A minibinder against GTP cyclohydrolase 1

A leucine projected from a helix of the target, GTP cyclohydrolase 1 from a bacterium of the candidate phyla, just beside the strand with which a 63-residue minibinder paired. All structures and outcomes here were computed rather than measured, so every binding effect is a prediction.

Target sequence: MSESPGAIARLVGQLLKELGEDAFREGLERTPDRVEKALRYLTGGYRMEVADILNGALFVEEYDEMVVVKDIDVFSLCEHHLLPFFGKCHVAYMPRKKIVGLSKIPRLVEMYSRRLQVQERLTTQIATTLNEVLQPRGVAVVMEAVHLCMVMRGVEKQNSKAVTSAMLGAFRDRPETRAEFMELIKARGGLQI

Starting binder: RRRSMKYRVFIIFELLPDGDILIQVRIYDDEGLAAEFEFTGEEDEYPEYREQIREKIDDFIRR

Computed backbone of the complex, before any changes:
């Protein structure tokens, strides 16, 4: 037993007892501490700030440019049951004056994913934040995920994926721009055919 | 002509399964794909790639 278990670990110990388990058996002895570490990690996004992630903007001027960050891993907790949903996220924006480092986009996705979430809200938050911070000509976010709360309850077949999207500005208004983005994210390791 | 051509630039970023990054730059003109560049490396090398990417785009389009 740790010298001073954290508040979440104590609650987990109580949860194990309420589930009918012996919280002191060897297999569960360290479970409360491990669960606290896992939950604090999976909810670490509440402690992150957008300004710390989306910093160091650069100028992009006269090019008609689309920046695409694809196949971003998403791991999140559904707020309804505290069960996971996970999958892939694809993000694009068309710069007006500002761009950020490409690796900052996955970190933004991670920040919002490490919270109790609903997939539709997660998708919208990413798009809205990019739109507000970068003020681009457009933003597109597509997320495809499996929800364990639905799979484990027999509500739908295993490997069923929920798809959500948020399309802002040029991606909303111009079908050809949207189609260009969708083509780029369909290919595994390259452009689709 | 080349000075009056309008270009469309796509910068596509992937984090590969091994932790490396892949950045593809595709530049289109009115006739189709005009240039394509790739950069690969480790994620912590990205700040250096950022300048290389911009330089290559500018070099193709402006010079």

That leucine was target Leu102, contacted at the outset by binder Ile11, Phe13, Ile23 and Tyr46. The binder's first strand made backbone hydrogen bonds to target Asp64, Met66, Val68 and Lys70, laying its Phe10 and Ile12 against target Leu184. The binder's helix met target Tyr63, which sat in an acidic loop.

In trial 1, the modeled complex suggested that p.Val9Ile/p.Glu14Thr/p.Leu15Tyr, all in the first strand, tightened binding relative to the starting design. Binder Ile9 kept valine's contacts with target Tyr63 and Glu65. Thr14 gave up a salt bridge to target Lys70 but removed a negative charge near target Asp71. Where Leu15 had lacked a stable partner, Tyr15 lay against target Val69, Ile72 and Pro106 and formed a backbone hydrogen bond with Lys70. The longer strand pairing plausibly helped, although no substitution was tested alone. This variant became the incumbent.

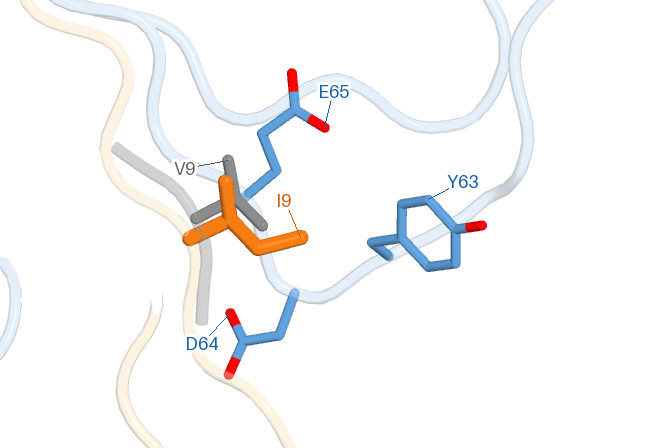
Binder p.Val9Ile, with the old side chain in gray and the new in orange, beside target Tyr63, Asp64 and Glu65 in blue. The close-ups each come from a single predicted structure, whose polar contacts are dashed; a bond that most other predictions lack is treated as absent in the text.

In trial 2, introducing p.Arg8Asn/p.Phe10Tyr/p.Ile11Met into the same strand sharply decreased predicted affinity. In the incumbent, binder Arg8 had paired with target Glu180, Phe10 had rested on target Met66, Glu180 and Leu184, and Ile11 on target Glu65. The variant could not be placed reliably, so its contacts were unknown. Losing a charge or pushing a hydroxyl into a largely nonpolar patch may have been costly.

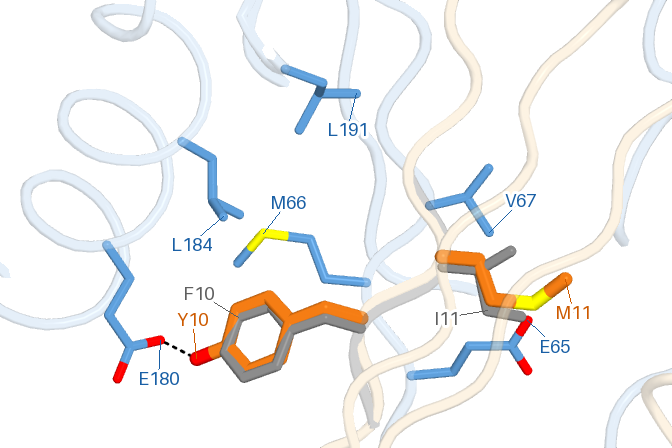
Binder p.Phe10Tyr/p.Ile11Met with target Glu65, Met66, Glu180 and Leu184.

Trial 3 assessed p.Ile9Val/p.Glu43Met, whose computed binding was weaker than the incumbent's. Binder Val9 retained the backbone pairing and target Tyr63 but no longer reached target Glu65. In a binder loop, Met43 lost the contact that glutamate had made with target Ser103. Reduced packing at either position could have accounted for the decline.

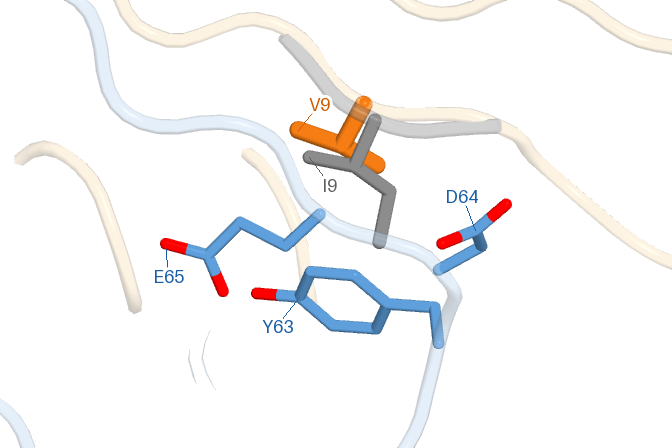
Binder p.Ile9Val beside target Tyr63, Asp64 and Glu65.

Trial 4 evaluated p.Ile9Lys/p.Phe13Trp, and the prediction was strongly unfavorable. Binder Ile9 had leaned on target Tyr63 and Glu65, while Phe13 had nestled among target Val67, Val69 and Leu102. No dependable arrangement emerged for the variant. An indole may have been too large for that cluster, or lysine a poor replacement for a branched residue well suited to a strand.

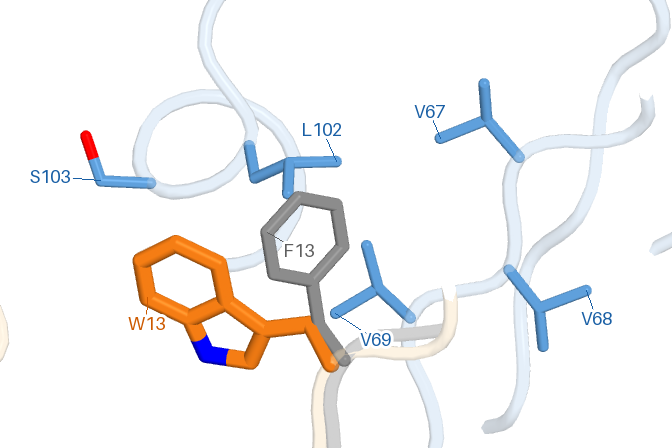
Binder p.Phe13Trp among target Val67, Val69 and Leu102.

The model in trial 5 suggested that p.Glu43Pro/p.Asp58Glu loosened binding. Binder position 43 exchanged its contact with target Ser103 for a glancing approach to Leu102. On the binder helix, Asp58 had hydrogen-bonded to target Tyr63, whereas the longer Glu58 lost that bond and approached target Glu61, presumably meeting repulsion. Binder Ile57 also left Tyr63, and binder Arg50 replaced Arg54 as the partner of target Glu65.

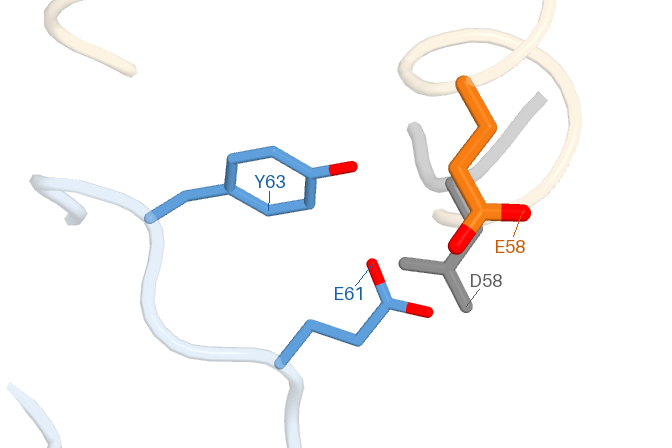
Binder p.Asp58Glu near target Glu61 and Tyr63.

In trial 6, putting p.Phe10Ile/p.Ile12Glu/p.Thr14Val into the first strand greatly lowered expected affinity. Binder Phe10 and Ile12 had together covered target Met66, Val68 and Leu184, with Ile12 and Thr14 also touching target Lys70. The new complex was too uncertain to interpret. Shrinking one hydrophobic side chain and charging its neighbor probably suited this surface poorly, despite the nearby lysine.

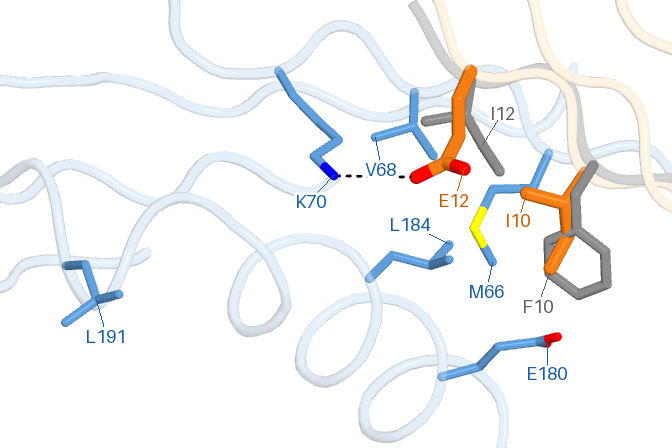
Binder p.Phe10Ile/p.Ile12Glu with target Met66, Val68, Lys70 and Leu184.

Trial 7 concerned p.Arg8Lys/p.Tyr46Glu, whose predicted binding was stronger than the incumbent's. Binder Lys8 preserved the salt bridge to target Glu180. In the binder helix, Glu46 lay against target Gly101 and Leu102 as tyrosine had, and added a hydrogen bond to the Leu102 backbone, a contact Tyr46 had made in the starting design but not in the incumbent. A carboxylate is a good partner for an exposed backbone amide, which offered one explanation, though the two effects were not separated. Binder Ile11 lost its packing against target Glu65. Both substitutions were carried forward.

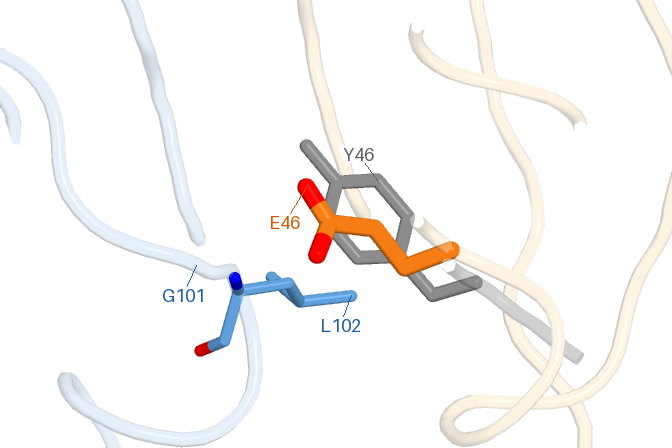
Binder p.Tyr46Glu beside target Gly101 and Leu102.

In trial 8, p.Ile11Lys/p.Tyr49Trp was evaluated, and the computed effect was favorable. Binder Ile11 had by then offered only backbone bonds to target Met66 and Val68. Lys11 kept these, lay along target Glu65 and formed salt bridges with both it and target Glu61. On the binder helix, Trp49 settled against target Leu102, which tyrosine had only grazed. Charge pairing, fuller burial of the leucine or both apparently outweighed the loss of contact from binder Ile9 to target Glu65 and from binder Phe13 to target Val69. This became the incumbent.

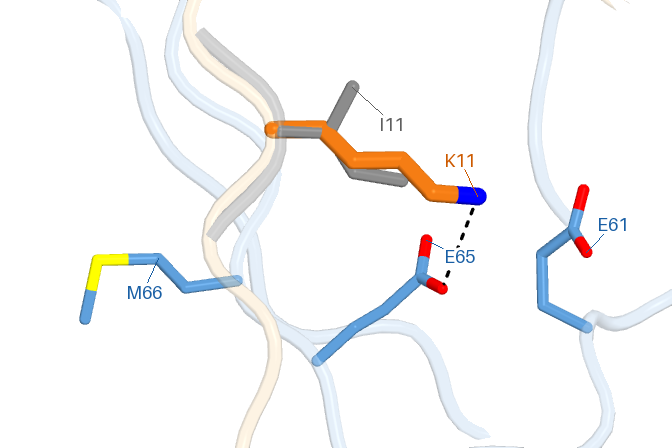
Binder p.Ile11Lys with target Glu61, Glu65 and Met66.

For trial 9, the modeled complex indicated that p.Ile21Glu/p.Leu22Phe, in the second strand, loosened binding severely. Binder Ile21 had pressed against target Leu102, but Glu21 merely brushed Ser103. Phe22 lost leucine's faint contact with target Gly189 and Leu191. Binder Tyr15 also lost target Val69 and its backbone bond to Lys70. Placing a charge beside the target leucine was a plausible cause, and a new salt bridge from binder Glu43 to target Arg107 evidently did not compensate.

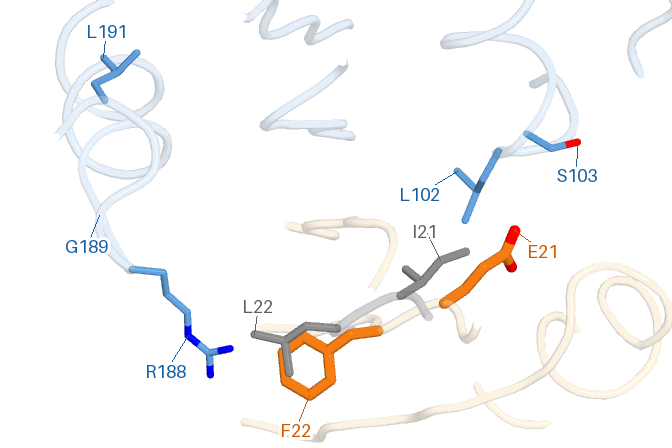
Binder p.Ile21Glu/p.Leu22Phe with target Leu102, Ser103, Gly189 and Leu191.

Introducing p.Lys8Arg/p.Arg63Gln in trial 10 left predicted affinity essentially unchanged. Binder Arg8 kept the bridge to target Glu180 and added contact with Asp64, while the binder's terminal residue engaged the target in neither form. Either cation seemed adequate at position 8, which pointed to Glu46 as the likelier source of the gain in trial 7. The incumbent stayed.

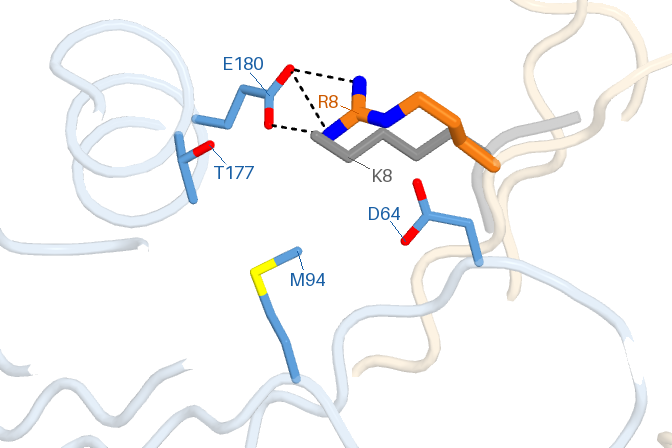
Binder p.Lys8Arg near target Asp64, Thr177 and Glu180.

Trial 11 examined p.Leu22Phe/p.Glu45Ala/p.Phe60Trp, whose modeled binding was on par with the incumbent's. These binder positions, in the second strand, a loop and the helix respectively, made no lasting target contact afterward, and only Leu22 had skimmed the target before. The apparent tolerance of Phe22 strengthened the suspicion against Glu21 in trial 9. None was retained.

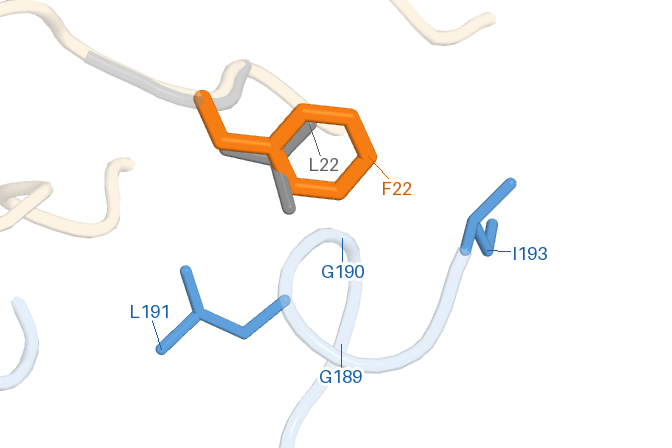
Binder p.Leu22Phe near target Gly189, Gly190, Leu191 and Ile193.

Trial 12 tested p.Ile21Leu/p.Glu45Ala, and the prediction was neutral. Binder Leu21 covered target Leu102 as isoleucine had, although binder Tyr15 slipped off that leucine, and position 45 remained outside the interface. One aliphatic side chain apparently served as well as the other, and the incumbent was kept.

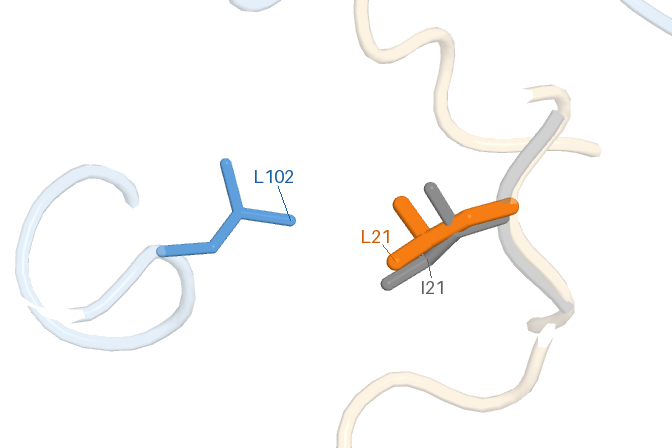
Binder p.Ile21Leu beside target Leu102.

In trial 13, the model suggested that p.Ile9Met/p.Thr14Tyr/p.Asp58Met made binding much looser. Binder Met9 kept target Tyr63 and added Glu65, and Tyr14 stayed on target Lys70 while trading Asp71 for Gly189. Binder Met58 lacked aspartate's hydrogen bond to target Tyr63, and binder Tyr15 lost its backbone bond to target Lys70. Those polar losses may have mattered more than any added packing.

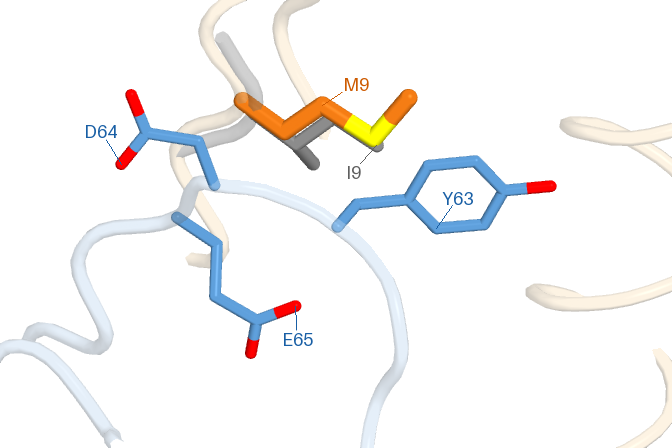
Binder p.Ile9Met with target Tyr63, Asp64 and Glu65.

In trial 14, introducing p.Ile9His/p.Phe13Gly greatly reduced computed affinity. Binder His9 still touched target Tyr63 but lost the backbone bonds to Asp64 and Met66. Gly13 kept its backbone pairing, yet had no side chain to cover target Val67 and Leu102. A frayed strand and an emptied hydrophobic cluster were both credible causes.

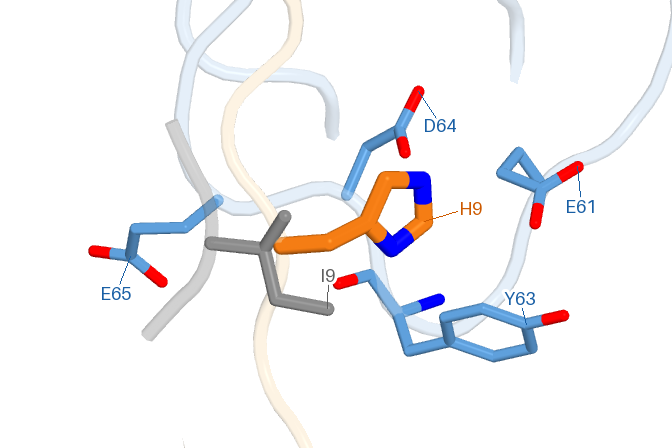
Binder p.Ile9His with target Glu61, Tyr63, Asp64 and Glu65.

Trial 15 assessed p.Glu31Gln/p.Arg63Gln, whose expected binding roughly matched the incumbent's. Neither binder loop position held a persistent target contact before or after, so their charges probably mattered little. The substitutions were not adopted.

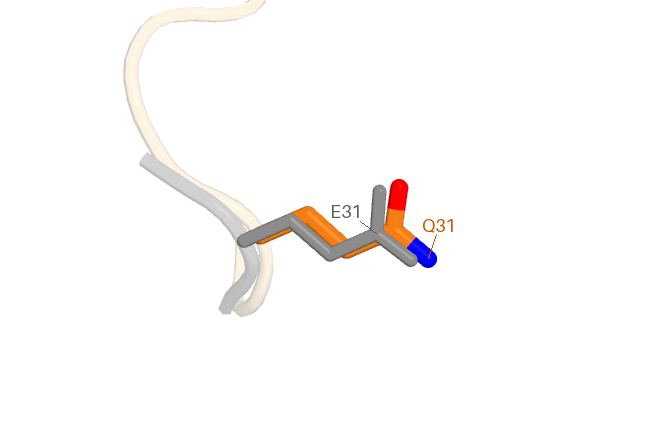
Binder p.Glu31Gln, with no target residue near enough to be drawn.

The best design was the one from trial 8, carrying p.Arg8Lys/p.Val9Ile/p.Ile11Lys/p.Glu14Thr/p.Leu15Tyr/p.Tyr46Glu/p.Tyr49Trp. Its predicted binding was far better than the starting design's, and its interface was modeled with confidence.

Final binder: RRRSMKYKIFKIFTYLPDGDILIQVRIYDDEGLAAEFEFTGEEDEEPEWREQIREKIDDFIRR

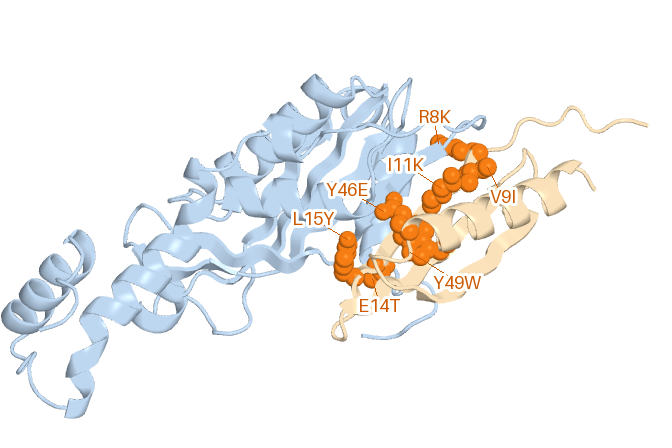
The final complex, with the target in pale blue, the binder in pale orange and the side chains that differ from the start as orange spheres.

Overall, the predictions favored a binder strand paired with the target all the way from Asp64 to Lys70. On one face, they favored binder Ile9 against target Tyr63, lysine at 11 by target Glu61 and Glu65, phenylalanine at 13 over target Val67 and Leu102, and tyrosine at 15 reaching target Ile72 and Pro106. On the other, they favored a cation at 8 for target Glu180, hydrophobic Phe10 and Ile12 over target Leu184, and a small, neutral threonine at 14.

Around target Leu102, the preferred binder had an aliphatic residue at 21, tryptophan at 49 and a glutamate at 46 bonded to the target backbone. Around target Tyr63, it kept Ile57, Asp58 and Ile61. The changes to avoid, all inferred from combined substitutions, were acids at binder positions 12 or 21, replacements for Ile9, Phe10, Phe13 or Asp58, and anything that shortened the strand pairing at either end.